# Interface changes in a minibinder against an archaeal ABC transporter ATPase

The target is the antimicrobial peptide ABC transporter ATPase from an unclassified Candidatus Bathyarchaeota: MIGLKDVWVRYPDGVYGLRGVDLKFEGGFLAVLGPNGSGKTTMLKVMACILKPTRGSVFIRGVDPWALPEDKLLGLRRRHIYVQEKPKMLKGDVLYNVAYPLRLRGVSRDESHRRALEALEELRISRLAEFDAKRLSAGQARLVSIARAIAVNPEVILFDEPTAYLDRDNRRLVLELLKRLKDRGVGLVVASHVGEVAEIADEAITLEQGKITGRSRRKGGSEN

The starting design is a 63-residue minibinder: DEIRELVKELKEYIKEVQEELRREMRRDDGDGDDIKELKEELEELNILLLQSYPPSPDEEVIV

Predicted complex (target, then binder):
């Protein structure tokens, strides 16, 4: 459960990313809708515990992450994975990129590679494992970034525009993956400006100028 | 040990990208696309580090 209570974020240039947001995310699939600049990215980063609010409170299972010692805050961050809109790859092959977060967490080299291959297989892109990660197409880089996120077995993944700039086939693959992750009990918070995400989400909110201006909830599995 | 070495390598890589970004921003004929790419790369590297190991207080973090 991730709770936001009267959350404000003001950047150094004076621009507000969020302007008094109240939200309760209890799992499932939340769509965060709105135009570019509406605060979607800011909200995801706050929920991922990588951006501290200027004002207001964040709660993860009832505890404010920013009141915790650094080692406990790190534990929450490791479970709430933020995936940016335009993913960038490290120098090296795809396998190295997918395994890298596991190695940073102390997983052995061999086990990191095994789990990274499993993540690539789940996305049906194991053939890319030895490819130079910096030479991937935009669609391939998107899928690899998702593999990297799922490889660490997170509780929540926060996707920033995961279908942006993708052709129809890759967009459909990403949407199907999101459905599978939800069915496995992974919490999903997906920022998007397109309605396709809202159609498969359990709940949707609309952001405008840093504020929630709309909410909707789908009934389980029956209708649009 | 291995984690410490990987973190050190990542921090060194972050510093290299930061320095390249600073050089590109100072150029009279600076390429806006190059600057954007470097900023996005820095964000990716900082997020990877932040989710695995917190930066020191004196380190520049782009989020």
């Amino acid at each position: 459960m991730i709770g936001l209570k009267d959350v404000w974020v003001r950047y150094p240039d004076g621009v507000y990313g969020l302007r008094g947001v109240d939200l309760k995310f209890e799992g499932g699939f939340l769509a965060v809708l709105g135009p570019n600049g509406s605060g979607k990215t800011t909200m995801l980063k706050v929920m991922a515990c990588i951006l501290k609010p200027t004002r207001g409170s964040v709660f993860i299972r009832g505890v404010d992450p920013w009141a915790l010692p650094e080692d406990k805050l790190l534990g929450l961050r490791r479970r709430h994975i933020y995936v940016q809109e335009k993913p960038k790859m490290l120098k090296g092959d795809v396998l190295y990129n997918v395994a890298y977060p596991l190695r940073l967490r102390g997983v052995s080299r061999d086990e990191s590679h095994r789990r990274a291959l499993e993540a690539l297989e789940e996305l049906r892109i194991s053939r890319l494992a030895e490819f130079d990660a910096k030479r991937l197409s935009a669609g391939q880089a998107r899928l690899v970034s998702i593999a990297r996120a799922i490889a660490v077995n997170p509780e929540v993944i926060l996707f920033d525009e995961p279908t942006a700039y993708l052709d129809r086939d890759n967009r459909r693959l990403v949407l199907e993956l999101l459905k599978r992750l939800k069915d496995r009990g992974v919490g999903l918070v997906v920022a998007s400006h397109v309605g396709e995400v809202a159609e498969i989400a359990d709940e949707a909110i609309t952001l405008e100028q840093g504020k929630i201006t709309g909410r909707s909830r789908r009934k389980g599995g029956s209708e649009n | 040990d291995e984690i410490r070495e990987l973190v050190k390598e990542l921090k060194e890589y972050i510093k290299e990208v930061q320095e390249e970004l600073r050089r590109e921003m100072r150029r009279d004929d600076g390429d806006g696309d190059d600057i954007k790419e470097l900023k996005e790369e820095l964000e990716e590297l900082n997020i990877l580090l932040l989710q695995s190991y917190p930066p020191s207080p004196d380190e520049e973090v782009i989020v």

The site on the target mixes basic residues, including Lys45, Lys88, Arg105 and Arg148, with nonpolar ones such as Ile50, Leu90 and Leu104. The binder meets it mainly through helix 2, with further contacts from helix 1 and the C-terminal loop.

All structures and binding effects are computed, not measured, and reflect how a structure prediction model judges the interface. Each mutant is made from and compared with the best design so far, called the reference. Changes are always in the binder, and residues with three-letter names belong to the target unless marked otherwise.

## The two helices and the C-terminus

The first mutant changes glutamate 41 to alanine and leucine 45 to phenylalanine, both in helix 2. The glutamate forms a salt bridge with Lys134, while the leucine only grazes Leu90. Predicted binding is unchanged. Both new residues contact Lys88, and the ring also covers Met89 and Leu90. This packing may offset the loss of the bridge and of binder Leu48's contact with Leu90.

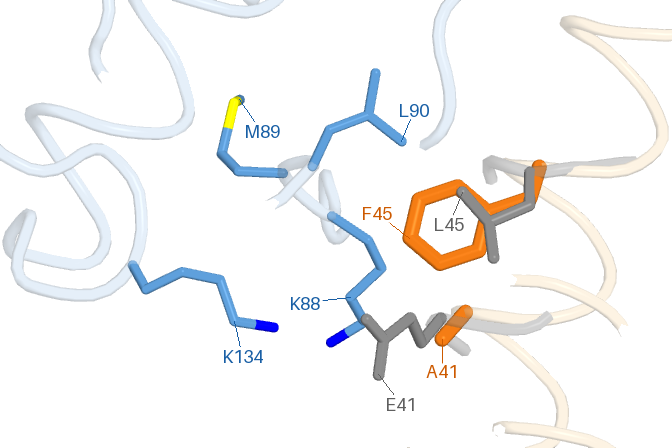
Glutamate 41 to alanine and leucine 45 to phenylalanine near Lys88, Leu90 and Lys134, with old side chains gray, new ones orange and target residues blue. Here and below, any dashes link polar atoms that lie close in one sampled model; only those that persist from model to model count as bonds in the text.

Glutamate 40, which lies against Lys86 and pairs with Lys88, is next changed to aspartate. The change is predicted to be neutral. The shorter acid loses the salt bridge but still touches Lys88, and a backbone hydrogen bond to Gln84 may compensate.

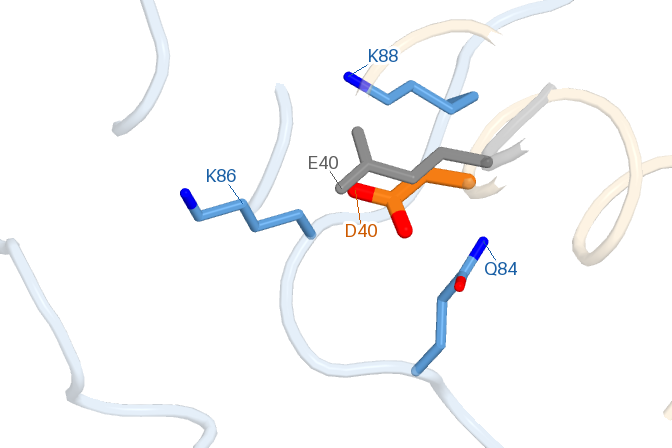
Glutamate 40 to aspartate, beside Gln84, Lys86 and Lys88.

In helix 1, leucine 6 to tryptophan is combined with tyrosine 13 to tryptophan. The leucine rests on Arg103, and the tyrosine skims Leu90, Lys91 and Lys134. By the model, this mutant is less likely to bind. It cannot be placed reliably on the target. The indole rings may be too bulky, though neither is tested alone.

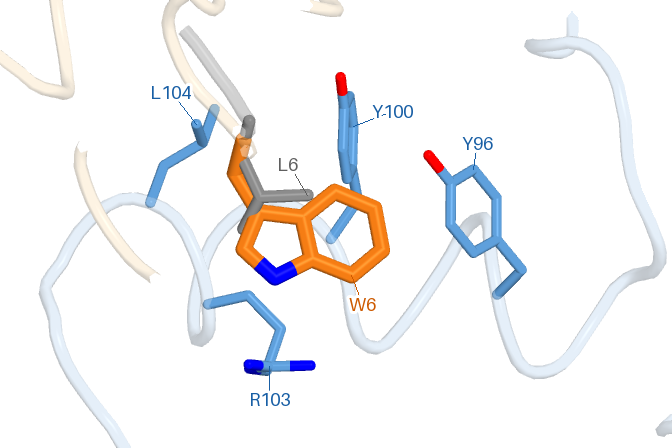
Leucine 6 to tryptophan, near Tyr96, Tyr100, Arg103 and Leu104.

At the C-terminus, valine 63 to phenylalanine enlarges a residue that touches Ile50. The model predicts no effect on binding. The ring finds no lasting partner, which suggests that the valine's contact contributes little.

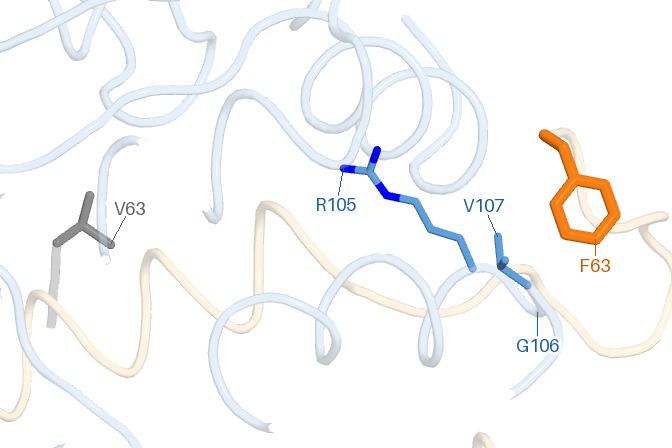
Valine 63 to phenylalanine near Arg105, Gly106 and Val107, with the reference overlaid on the new pose.

Back in helix 2, glutamate 41 to aspartate shortens the acid that pairs with Lys134. Predicted binding stays level. The aspartate pairs with Lys88 instead, while binder Glu37 and Glu40 lose their bridges to that lysine and helix 1 gains contacts. Interactions appear to be redistributed without net benefit.

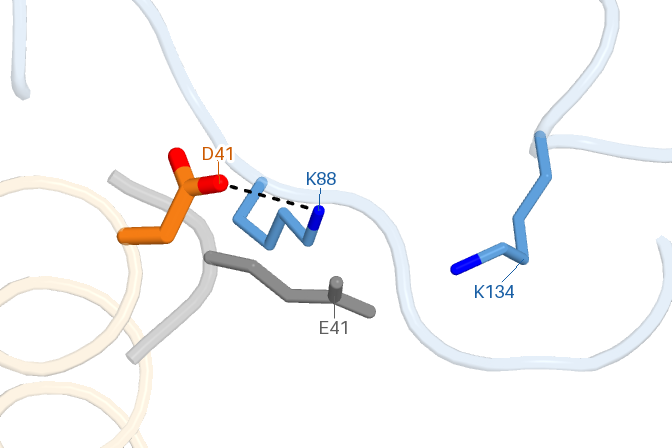
Glutamate 41 to aspartate, with Lys88 and Lys134.

Glutamate 2 to lysine and valine 63 to proline alter both ends of the chain, where the glutamate bridges to Arg103 and the valine meets Ile50. The pair is predicted to be deleterious, and no reliable bound arrangement emerges. A positive charge facing Arg103 is a plausible cause, but the proline may also contribute.

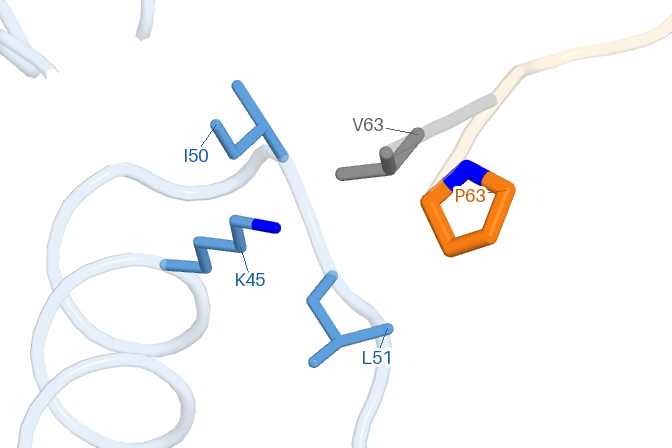
Valine 63 to proline near Lys45, Ile50 and Leu51, with the mutant overlaid on the reference pose.

## The end of helix 2 and the surrounding contacts

Serine 52 to tyrosine is paired with proline 54 to asparagine. The serine, at the end of helix 2, touches Leu104 and makes a backbone hydrogen bond to Arg78, and the loop proline touches Glu70. This mutant is about as likely to bind as the reference, by the model. The tyrosine spreads over Ile81, Pro101, Leu104, Arg105 and Val152, and the asparagine meets Leu74. Losing the hydrogen bond may cancel the extra packing.

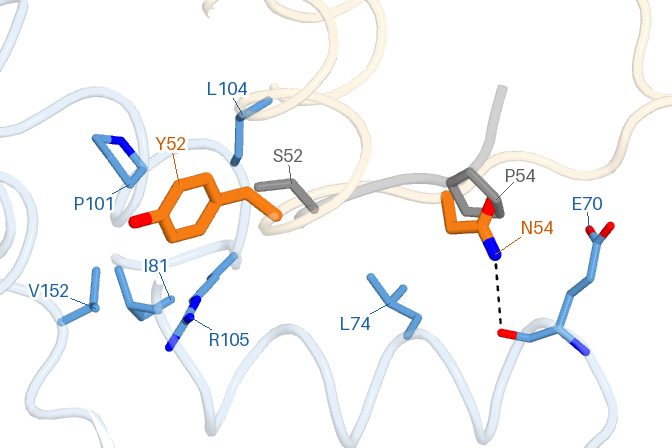
Serine 52 to tyrosine and proline 54 to asparagine, among Glu70, Leu74, Pro101, Leu104 and Arg105.

Another mutant joins glutamate 40 to aspartate with serine 52 to asparagine. The glutamate contacts Lys86 and Lys88, and the serine Arg78 and Leu104. Together the changes are predicted to boost binding, and both enter the reference. The aspartate makes little contact, whereas the asparagine keeps the bond to Arg78, lies against Pro101, Leu104 and Arg105, and hydrogen bonds to Arg105. Since the aspartate alone is neutral, as is the mutant with tyrosine here, this polar contact is a likely source of the gain.

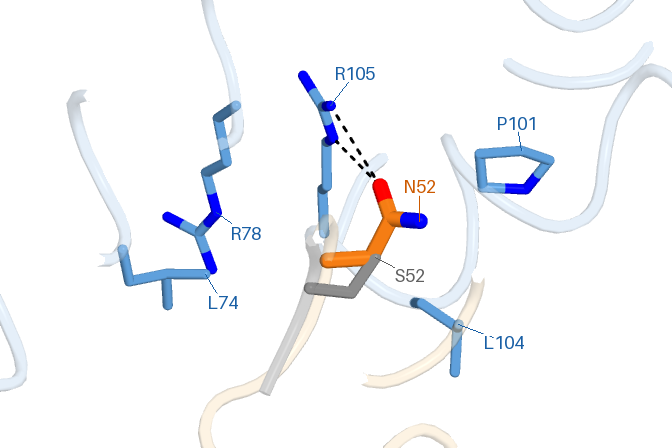
Serine 52 to asparagine, with Arg78, Pro101, Leu104 and Arg105.

Leucine 6 to phenylalanine comes with tyrosine 53 to phenylalanine. The leucine now sits against Tyr100 and Arg103, while the loop tyrosine brushes Leu74 and Leu104. Predicted binding is reduced. The ring at position 6 keeps those contacts and adds Tyr96, position 53 stays peripheral, and binder Leu48 loses Leu90. Both mutants with an aromatic residue at position 6 fare worse, hinting that bulk there disturbs the fit, although each carries a second change.

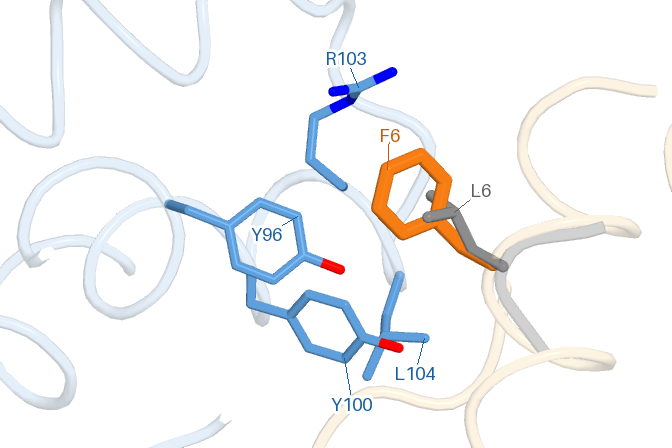
Leucine 6 to phenylalanine, near Tyr96, Tyr100, Arg103 and Leu104.

Within helix 2, glutamate 37 to aspartate and glutamine 51 to serine shorten residues that pair with Lys88 and touch Ile81, respectively. The combination is predicted to be neutral. The aspartate preserves the salt bridge, and the serine trades Ile81 for Arg77 and a backbone hydrogen bond to Arg105, apparently an even exchange.

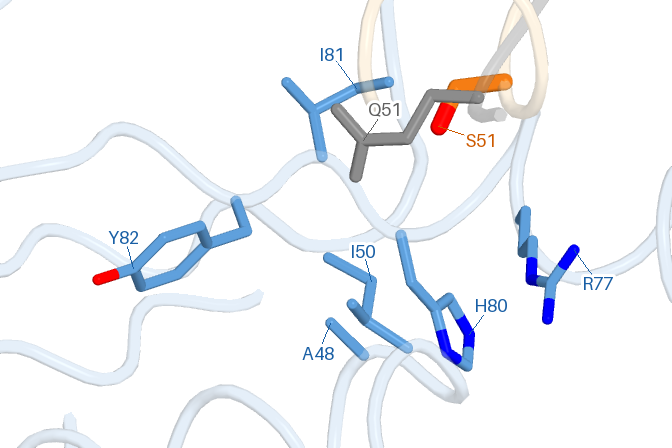
Glutamine 51 to serine, near target Ile50, Arg77, Ile81 and Tyr82.

Glutamine 51 to serine is then combined with leucine 50 to isoleucine. The glutamine touches Ile81, and the leucine lies on target Ile50 and Arg77. This pair is predicted to improve binding and is carried forward. The isoleucine keeps the leucine's partners, and the serine again bonds to Arg105 through the backbone. The branched side chain may fit better beside a small neighbor, but the contacts do not explain the gain.

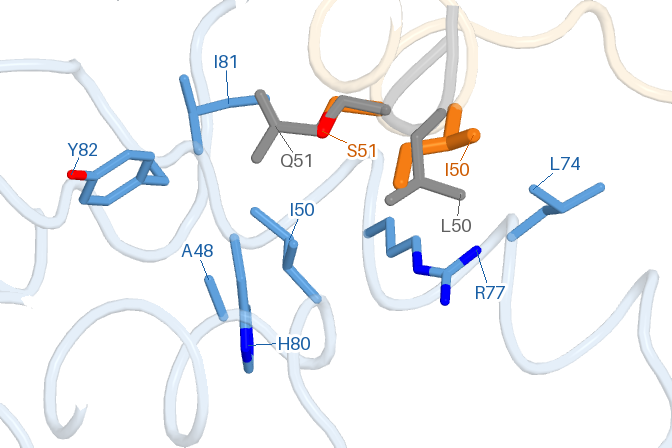
Leucine 50 to isoleucine and glutamine 51 to serine, near target Ile50, Arg77 and Ile81.

## The C-terminal loop and the middle of helix 2

In the loop, proline 55 to serine accompanies valine 63 to glutamine. In the current reference, the proline rests on Arg78 and Arg105, and the valine on Arg79. The changes are predicted to impair binding. The serine makes a backbone hydrogen bond to Glu70, and the glutamine has no stable partner. Lost packing against the arginines may outweigh the contacts gained elsewhere.

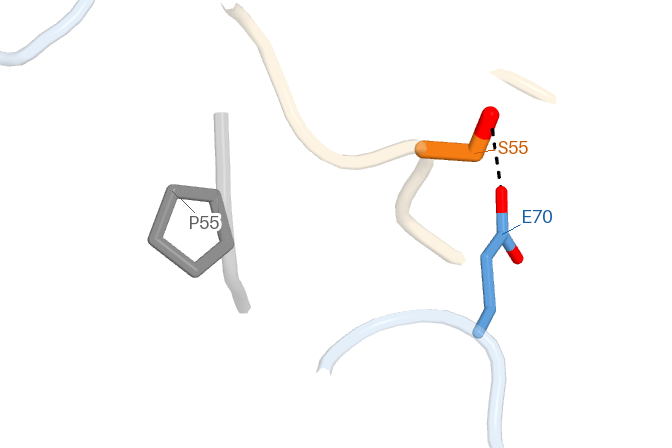
Proline 55 to serine near Glu70, with the reference overlaid on the new pose.

Glutamate 44 to phenylalanine replaces an acid in the middle of helix 2 that touches Gln84 and Lys88 and bridges to Arg148. By the model, this mutant is more likely to bind, and it becomes the reference. The ring lies against Lys88, Met89, Leu90 and Arg148, and the backbone hydrogen bonds to Gln84. Elsewhere, binder Glu59 gains a bridge to Arg105 while helix 1 loses some packing. Covering nonpolar surface, including the hydrocarbon parts of lysine and arginine, seems worth more here than charge pairing.

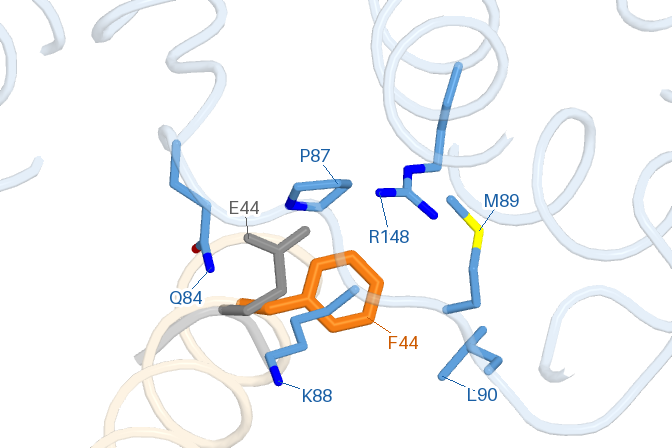
Glutamate 44 to phenylalanine, among Gln84, Lys88, Met89, Leu90 and Arg148.

Glutamate 41 to asparagine is tested with isoleucine 62 to leucine. The glutamate touches Lys88 and pairs with Lys134, while the loop isoleucine only skirts Val107, Glu111 and Arg115. Predicted binding is unchanged. The asparagine scarcely reaches Lys88 and the leucine holds no contact, again suggesting that the Lys134 bridge is dispensable.

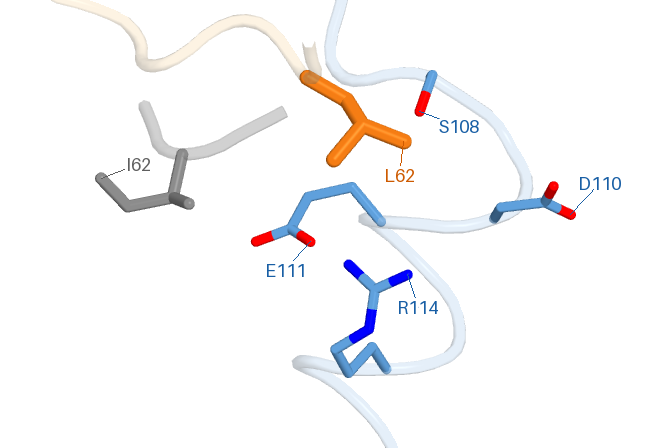
Isoleucine 62 to leucine near Ser108, Glu111 and Arg114, with the reference overlaid on the new pose.

Isoleucine 3 to alanine and proline 55 to serine affect a helix 1 contact with Gly106 and a loop contact with Arg105. Their combined effect is predicted to be neutral. The alanine makes only glancing contact, the serine has no steady partner, and binder Glu59 loses its bridges to Arg78 and Arg105. These outlying interactions probably add little in this reference.

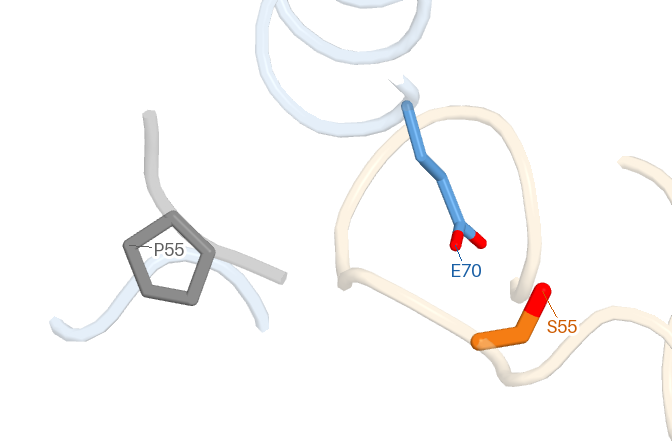
Proline 55 to serine beside Glu70, with the reference superimposed on the mutant's pose.

## Helix 2 along target Lys45, Ile50 and Lys88

Glutamate 43 to glutamine is combined with serine 51 to valine. The glutamate pairs with Lys45, and the serine now sits loosely near target Ile50, Arg77, Arg78 and Arg105. The model finds binding about equally likely. The glutamine hydrogen bonds to Lys45 and Gln84, and the valine contacts Arg77 and Arg78. These may make up for the lost bridges to Lys45 and, from binder Glu59, to Arg105.

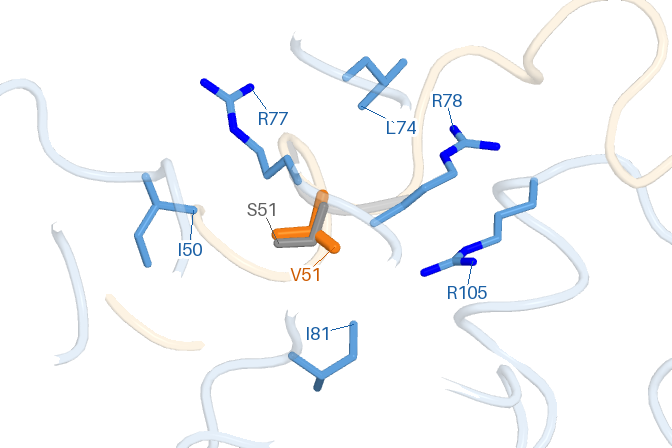
Serine 51 to valine, near target Ile50, Arg77, Arg78 and Arg105.

Isoleucine 50 to methionine puts a more flexible side chain where the binder touches target Ile50. Predicted binding holds steady. Methionine keeps the same contact, so either nonpolar shape appears adequate.

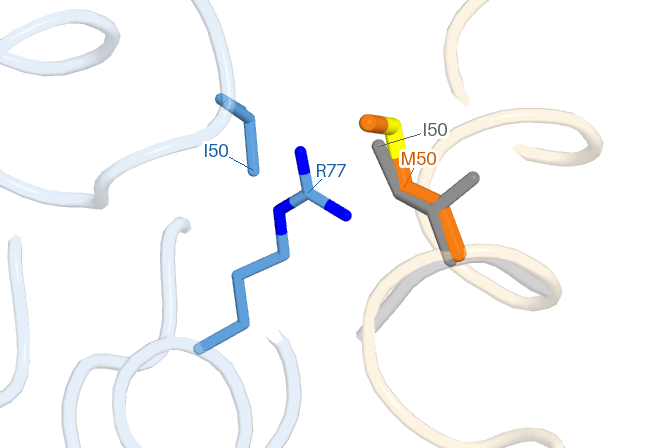
Isoleucine 50 to methionine, beside target Ile50 and Arg77.

Glutamate 37 to aspartate, now on its own, shortens an acid paired with Lys88. It is predicted to be neutral. Although binder Glu59 loses its bridge to Arg78, the pairing with Lys88 persists, presumably because the flexible lysine can reach either acid.

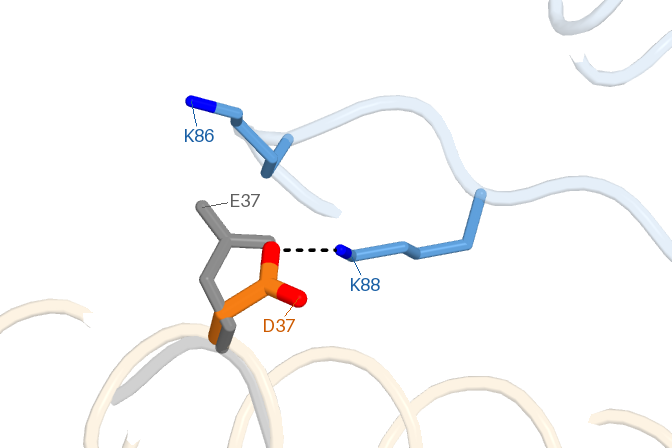
Glutamate 37 to aspartate, with Lys86 and Lys88.

## The whole interface

The best design overall is: DEIRELVKELKEYIKEVQEELRREMRRDDGDGDDIKELKDELEFLNILLISNYPPSPDEEVIV

It carries glutamate 40 to aspartate, glutamate 44 to phenylalanine, leucine 50 to isoleucine, glutamine 51 to serine and serine 52 to asparagine. By the model, it is far more likely to bind than the starting design, and its interface is predicted with confidence.

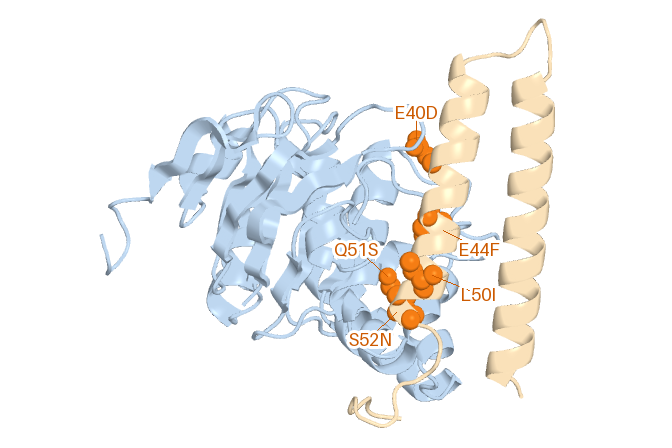
The whole complex, with the target pale blue, the binder pale orange and side chains that differ from the start as orange spheres.

The predictions favor a nonpolar face on helix 2. This comprises phenylalanine at position 44 against Lys88, Met89, Leu90 and Arg148, isoleucine or methionine at 50 against target Ile50, and the aliphatic residues at 47 and 48, which are never varied. At the end of the helix they favor asparagine at 52, hydrogen bonded to Arg105, beside a compact serine or valine at 51. Acids at 37, 41 and 43 complement the surrounding lysines, but the bridges from 41 and 43 appear replaceable.

The predictions also favor keeping leucine at 6 against Tyr100, Arg103 and Leu104. On the evidence of paired changes only, they argue against aromatic bulk there, a positive charge at position 2 facing Arg103, and making loop positions 55 and 63 polar together.